Scientist: How does the starting nanobody sit on its target, a fungal gluconokinase?

Target: MAVKPVLIVVMGVSGTGKSTLGKALANSYGFPFIDGDDLHPKSNVEKMSAGFPLTDTDREPWLELIRTTVEHKCVELEHHQRGQEGPTTSETNGPGNDERRRVGVVVGCSALKKYYRDILRGKRKEVASDEAVLPEHLEPPHSDLLPTFFVFIKGQKQVLFDRMQNRKGHFMKASMLESQLNTLEDPEGEDGVVVVNLEDSTEQQVAMARERLEDVGI

Starting binder: QVQLVESGGGSVQAGGSLRLSCAASGVTSSIIEMGWFRQAPGKQREFVAAIWVISGITYYADSVKGRFTITRDNAKNTMYLQMDSLKPEDTAVYYCNADAALSESRSVEYWGQGTQVTVSS

Co-folded model of the target and the binder:
């Protein structure tokens, strides 16, 4: 009956259109979109600006911040929705199981390793959580209460390499693809992972993602 | 932080061969692609050849296909350009180039100082 908030992570290697699909998918649900890269802590931004690669240790607080940001956003969205449940909103929405709109957030994040995905799922707690206390009405949901799903943009390896061999003038984005394919731990078969095809249009990808996400209770 | 140092340039007669080397040092584990560019006097810098570090896939500018071969020694972090059947049009400063991954979405480009290749007719 009560519909839990949801986190949807659009994932995949560089050049697969995570941001484009993520925005379109968010729009289709009426959810906000967050680009995970915008949430890097200042130390990570400074490290990259100095020309040093991020490590897994650098990524942990970043991924936790993405999760925490979404948890807080969902609390805010639920409170805003309750404040708007006055006579005009609730009475005009019609009958049945859609009495309240589900709140959620779509995040774009490569999420290449299972370890990263588990942090985003809220399964990893590495530090004490008592340093930041939110007001009672803004307390984030527990990890059990924010179902998390991944939309994996899957490209055929040969198609991706053929596109790189036909590049003109610039090759930096293709080199990132090779590195990310080497890092990618295949998410297929993990609970909460649905697949869309790289070669499909954004509209087709949104339709497929929604269909498969509905199959798992969205 | 990656540093690239070219060597092996010089003068040769048309039809001859040269082998360029580019040694990489610093945070070399982040390098994902290496390549060669060249610049002739009064012209824009142009792509010559590249190699992807993980797969070893190579690609070449049309003007050098079949004459130049790019290779990489992973253990030495050194890239080579074997240049055969050299023409006067190959005369240029040759620059080593590398892309290094910083994160899933960011990379940075590094350049060497360049080495002169002169092909006499």
């Amino acid at each position: 009956m009560a519909v839990k908030p949801v986190l949807i992570v659009v994932m995949g290697v560089s050049g697969t259109g995570k941001s484009t699909l993520g925005k379109a998918l968010a729009n289709s649900y009426g959810f906000p979109f967050i680009d995970g890269d915008d949430l890097h802590p200042k130390s990570n931004v400074e490290k990259m600006s100095a020309g040093f690669p991020l490590t897994d240790t650098d990524r942990e607080p970043w991924l936790e911040l993405i999760r925490t940001t979404v948890e807080h956003k969902c609390v805010e969205l639920e409170h805003h929705q309750r404040g708007q449940e006055g006579p005009t909103t609730s009475e005009t929405n019609g009958p049945g199981n859609d009495e309240r709109r589900r709140v959620g957030v779509v995040v774009g994040c490569s999420a290449l390793k299972k370890y990263y995905r588990d942090i985003l799922r809220g399964k990893r707690k590495e530090v004490a959580s008592d340093e930041a206390v939110l007001p009672e009405h803004l307390e984030p949901p527990h990890s059990d209460l924010l179902p998390t799903f991944f939309v994996f943009i899957k490209g055929q390896k040969q198609v991706l390499f053929d596109r790189m061999q036909n590049r003109k003038g610039h090759f930096m984005k293709a080199s990132m693809l090779e590195s990310q394919l080497n890092t990618l731990e295949d998410p297929e078969g993990e609970d909460g992972v649905v697949v869309v095809n790289l070669e499909d249009s954004t509209e087709q990808q949104v339709a497929m993602a929604r269909e498969r996400l509905e199959d798992v209770g969205i | 932080q990656v540093q690239l140092v070219e060597s092996g340039g010089g003068s040769v007669q048309a039809g001859g061969s040269l082998r360029l080397s580019c040694a990489a040092s610093g945070v070399t584990s982040s390098i994902i692609e290496m390549g060669w560019f060249r610049q002739a006097p009064g012209k824009q810098r142009e792509f010559v050849a590249a190699i992807w570090v993980i797969s070893g896939i190579t690609y070449y500018a049309d003007s050098v296909k079949g004459r130049f071969t790019i290779t990489r020694d992973n253990a030495k972090n050194t890239m080579y350009l074997q240049m055969d059947s050299l023409k006067p049009e190959d005369t240029a400063v040759y620059y080593c180039n590398a892309d290094a991954a910083l994160s899933e979405s960011r990379s940075v480009e590094y350049w060497g100082q360049g080495t002169q290749v002169t092909v006499s007719s």

Colleague: All structures and binding outcomes here are computed, not measured. Numbering runs sequentially along each chain, without an antibody scheme. The binder's CDR3 lies against target residues M48 to L54, and binder E104 forms a salt bridge with target R59. Parts of all three CDRs meet a largely helical stretch of the target, from F171 to N182.

Scientist: Call the best design so far the reference. The first trial is L to A at position 102. This CDR3 leucine touches target M48, G51, F52 and P53, and shares a backbone hydrogen bond with target L54. If the reference acquires this edit, which way would binding move?

Colleague: Downward, the prediction says. No reliable pose emerges, but alanine is probably too short to fill the leucine's place against that loop.

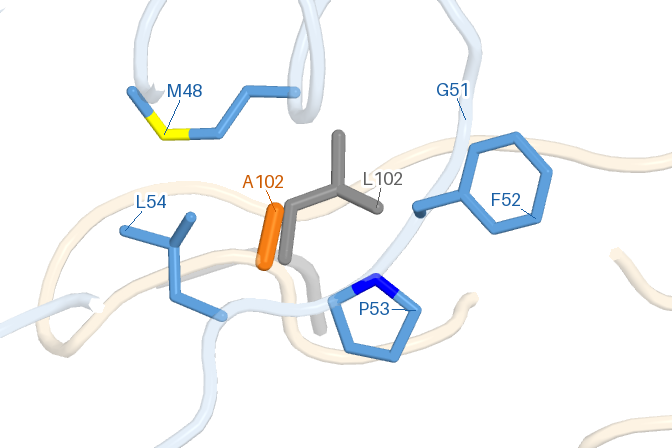
L to A at position 102 beside target M48, F52 and P53, with the old side chain gray, the new one orange and target residues blue. The close-ups each come from a single predicted structure, whose polar contacts are dashed; the discussion ignores those that don't recur across predictions.

Scientist: Take S to F at position 30, in CDR1, where the serine rests on target P53. Is binding up, down or flat?

Colleague: About flat, as modelled, so the reference stays. Phenylalanine also touches P53 and finds no new partner, which may be why the ring adds nothing.

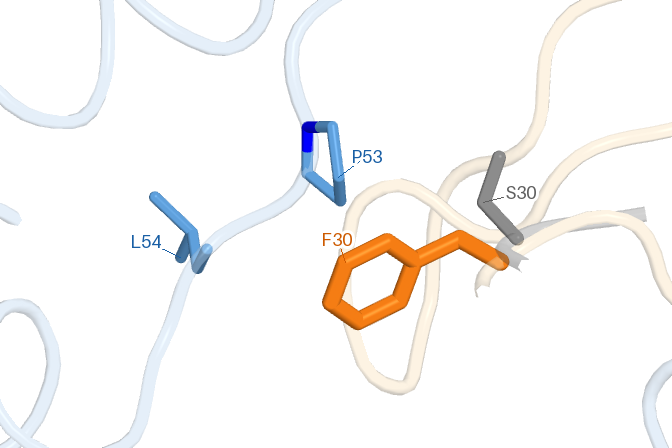
S to F at position 30, near target P53 and L54.

Scientist: Consider E to I at position 33 with L to N at position 102. Binder E33, in CDR1, touches target F171 and hydrogen-bonds to target S175, while L102 sits against the target loop. How well does this variant bind?

Colleague: Far less well than before, by prediction, and its placement is uncertain. A polar asparagine seems ill suited to the leucine's greasy surroundings, though either edit could be responsible.

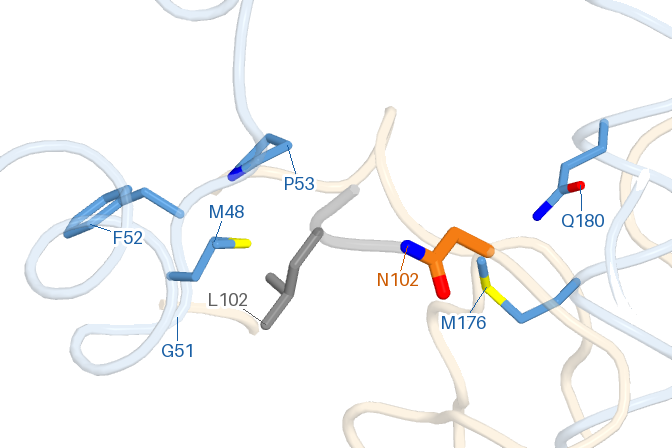
L to N at position 102, laid onto the reference pose beside target M48, F52 and P53.

Scientist: In CDR2, binder W52 lies against target F161 and A174. Does binding rise after W to N at position 52?

Colleague: No, predicted binding falls. There is no dependable pose, but a small amide presumably cannot cover the nonpolar surface that an aromatic ring does.

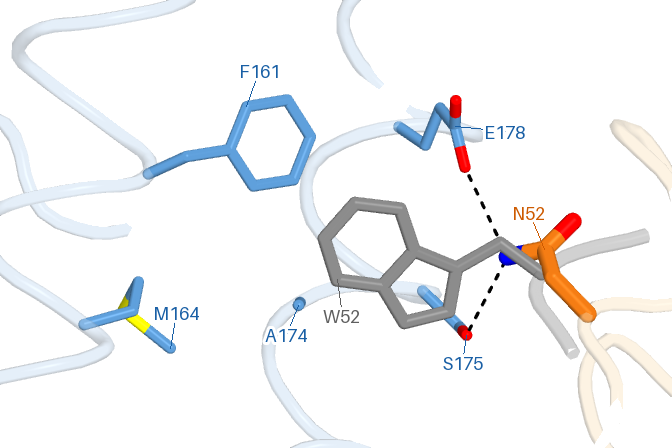
W to N at position 52, near target F161, A174 and E178.

Scientist: Now Y to I at position 59 with S to D at position 107. The CDR2 tyrosine contacts target F171, and the CDR3 serine only grazes target M176. Should I expect binding to stay intact or change?

Colleague: Expect a large change for the worse, with no trustworthy pose. Aspartate may put a charge too near the nonpolar methionine, or isoleucine may fit poorly; this trial cannot separate them.

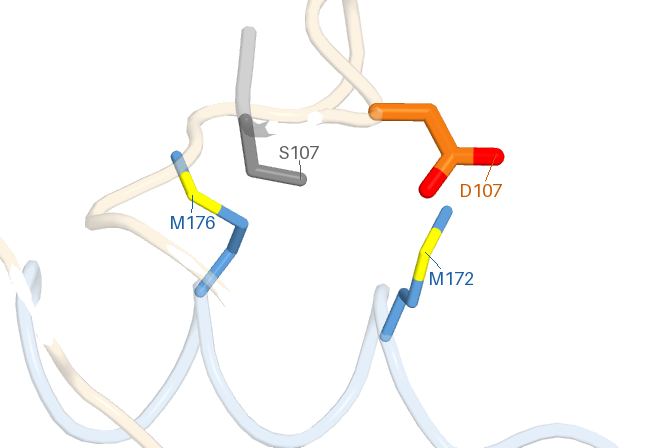
S to D at position 107, laid onto the reference pose beside target M172 and M176.

Scientist: Binder S55, in CDR2, has a backbone hydrogen bond with target E178. What happens to affinity with S to N at position 55?

Colleague: Predicted affinity falls, and the pose is unresolved. A backbone bond could in principle survive the swap, so the contacts don't explain this.

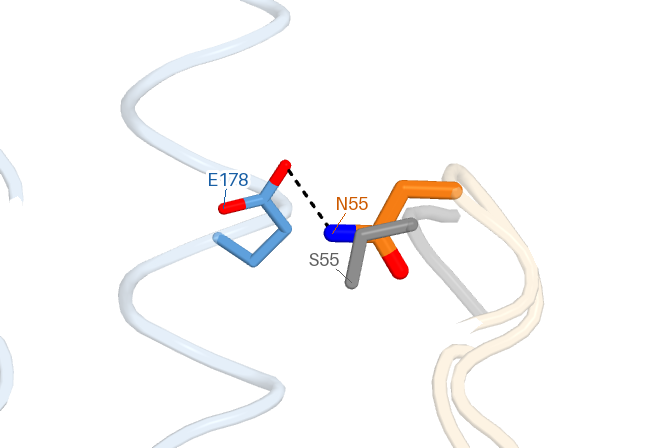
S to N at position 55, beside target E178.

Scientist: Suppose we combine I to R at position 32, E to R at position 33 and I to V at position 57. In CDR1, I32 touches target S175 and M176, and E33 meets target F171 and S175. I57, in CDR2, has no consistent contact. Which way would binding move?

Colleague: Most likely downward, as computed. No clear pose emerges. Two long, positive side chains may crowd this mostly nonpolar patch, but no single edit can be blamed.

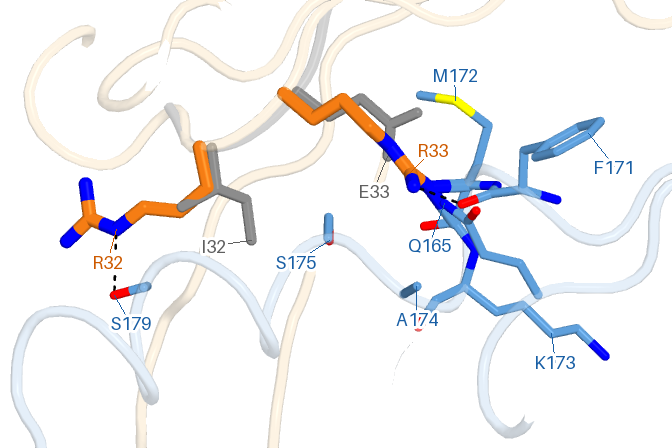
I to R at position 32 and E to R at position 33, near target F171, M172 and S175.

Scientist: What about E to L at position 33 with S to G at position 103? The glutamate meets target F171 and S175, and the CDR3 serine touches target L54. Up, down or flat?

Colleague: Down, by prediction, without a settled pose. Leucine may be too bulky beside F171, or glycine may loosen CDR3.

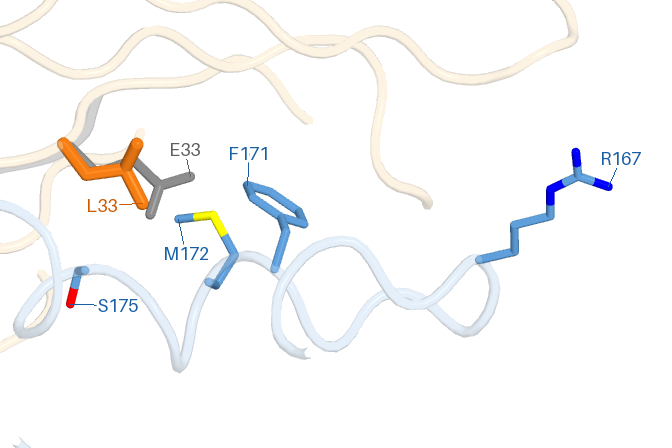
E to L at position 33, near target F171, M172 and S175.

Scientist: This trial joins W to F at position 52, Y to A at position 59 and, in CDR3, R to H at position 106. The tryptophan touches target F161 and A174, the tyrosine target F171, and the arginine target M48. How well does it bind?

Colleague: Better than before, as modelled, so it becomes the reference. Binder F52 contacts target F171, A174, S175 and E178. Binder A59 and H106 keep their predecessors' partners, while binder E104 loses its packing against target R59. The smaller ring may sit better along the helix, though the edits aren't separated here.

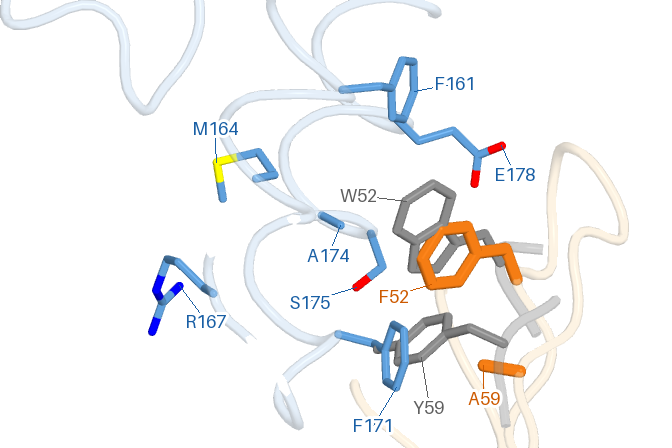
W to F at position 52 and Y to A at position 59, near target F161, F171, A174 and E178.

Scientist: From there, take A to Y at position 59 with D to P at position 99. The alanine touches target F171, and the CDR3 aspartate target M172. Does binding rise?

Colleague: Yes, predicted binding rises, and both edits enter the reference. Each position keeps its partner, binder E104 packs against target R59 again, and binder E109 gains contact with target M172. Proline removes a charge beside methionine and may stiffen CDR3, while tyrosine offers F171 more surface. Either could help.

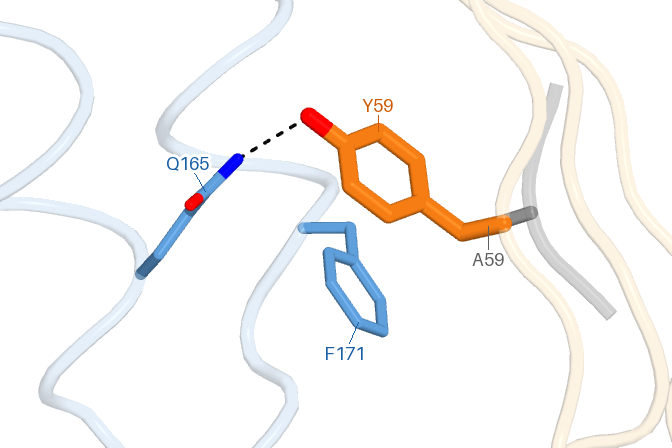
A to Y at position 59, near target Q165 and F171.

Scientist: Consider Y to N at position 59 with L to F at position 102. The tyrosine rests on target F171, and the leucine on target M48 and G51 to P53. Should binding stay intact or change?

Colleague: It is predicted to change, much for the worse, and no pose is convincing. Phenylalanine may be the wrong shape for the leucine's niche, but losing the tyrosine could matter too.

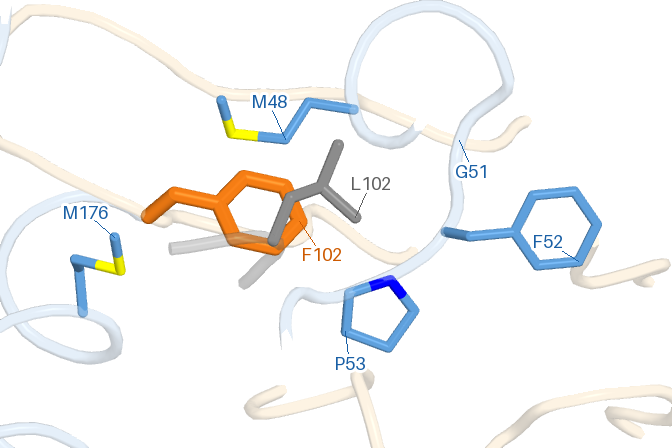
L to F at position 102, laid onto the reference pose beside target M48, F52 and P53.

Scientist: Binder F52 touches target F171, A174, S175 and E178. Describe the affinity change from F to W at position 52.

Colleague: Predicted affinity falls, so phenylalanine stays. Tryptophan keeps A174, S175 and E178 but contacts target F161 instead of F171. With the edit isolated, phenylalanine looks the better fit in this design, perhaps because of its size.

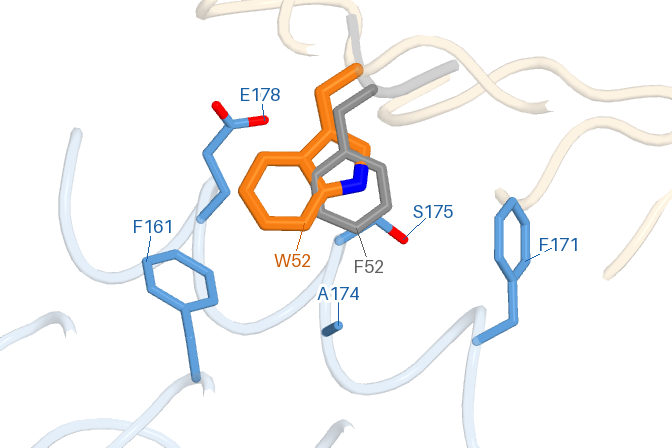
F to W at position 52, near target F161, F171, A174 and E178.

Scientist: Binder E33 now touches target F171, M172 and S175, with a hydrogen bond to the serine. If the reference acquires E to A at position 33, where would binding move?

Colleague: Sharply upward, by prediction, making this the new reference. Alanine touches only F171. Binder N97 and P99 also gain contact with that ring, and binder I32 reaches target S179. Meanwhile binder F47 leaves F171, and binder I54 leaves target E178 and S179. Removing a bulky, charged group probably lets F171 settle deeper. That would fit the losses with isoleucine, arginine and leucine here, although each came with other edits.

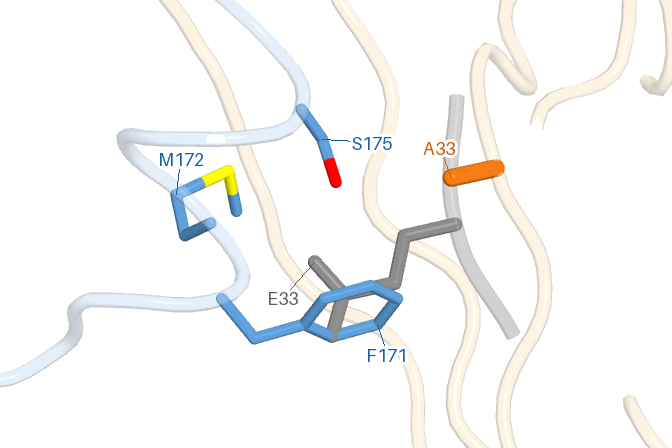
E to A at position 33, near target F171, M172 and S175.

Scientist: Binder G35, in CDR1, just brushes target F171. With G to I at position 35, is binding up, down or flat?

Colleague: Far down, as computed. Isoleucine contacts F171, as binder F47 does again, and binder I54 gains target N182. But binder A33, N97 and P99 all lose F171, suggesting that isoleucine takes up the space the ring needs.

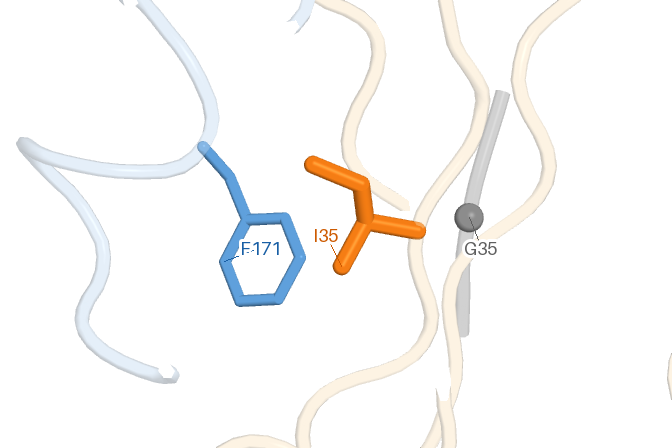
G to I at position 35, beside target F171.

Scientist: Binder L102 still meets target M48, G51, F52 and P53, with its backbone bonded to target L54. How well does the design bind after L to S at position 102?

Colleague: Far less well, the prediction says, with no credible pose. A small polar serine presumably cannot replace the leucine's hydrophobic packing.

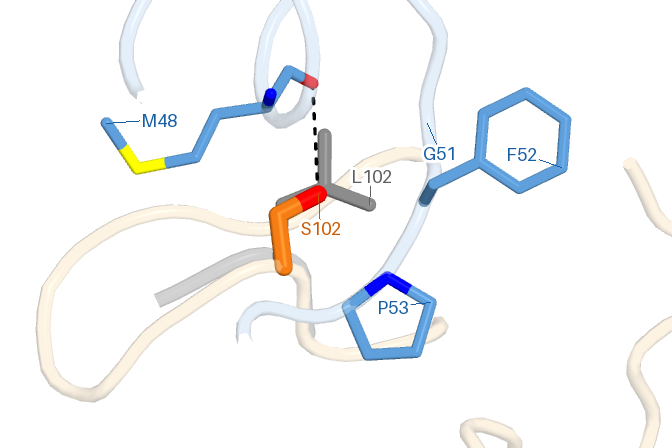
L to S at position 102, near target M48, G51, F52 and P53.

Scientist: Which design is best overall?

Colleague: This one: QVQLVESGGGSVQAGGSLRLSCAASGVTSSIIAMGWFRQAPGKQREFVAAIFVISGITYYADSVKGRFTITRDNAKNTMYLQMDSLKPEDTAVYYCNAPAALSESHSVEYWGQGTQVTVSS

It carries E to A at position 33, W to F at position 52, D to P at position 99 and R to H at position 106. Its predicted binding is far better than the starting design's, and its interface is modelled with confidence.

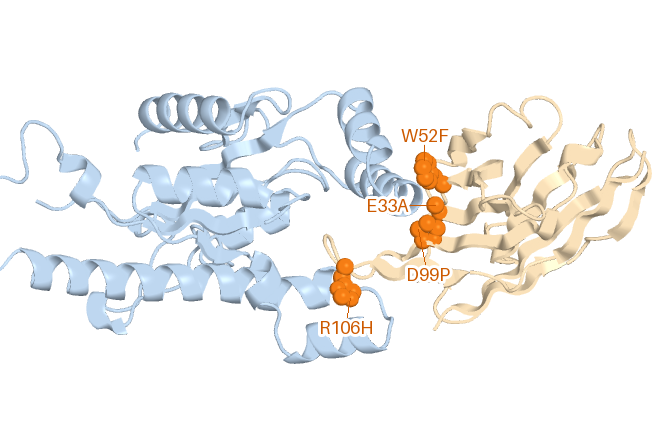
The whole final complex, with the target pale blue, the binder pale orange and side chains that differ from the start as orange spheres.

Scientist: So what does this target want from a binder?

Colleague: The predictions favor room for target F171, in a hollow lined by binder A33, F37, A50, N97 and P99. That means a small residue at 33 and no added bulk at 35. They also favor leucine at 102 against target M48 and the neighboring loop. Alanine and serine each do worse there, as do the combinations containing asparagine or phenylalanine.

Near target S175 and E178, they prefer phenylalanine at binder position 52 to tryptophan, disfavor asparagine there, and prefer serine to asparagine at 55. The best design also keeps the salt bridge from binder E104 to target R59, though no trial edits it. Binder Y59, P99 and H106 belong to the favored combination, but their individual contributions remain unknown.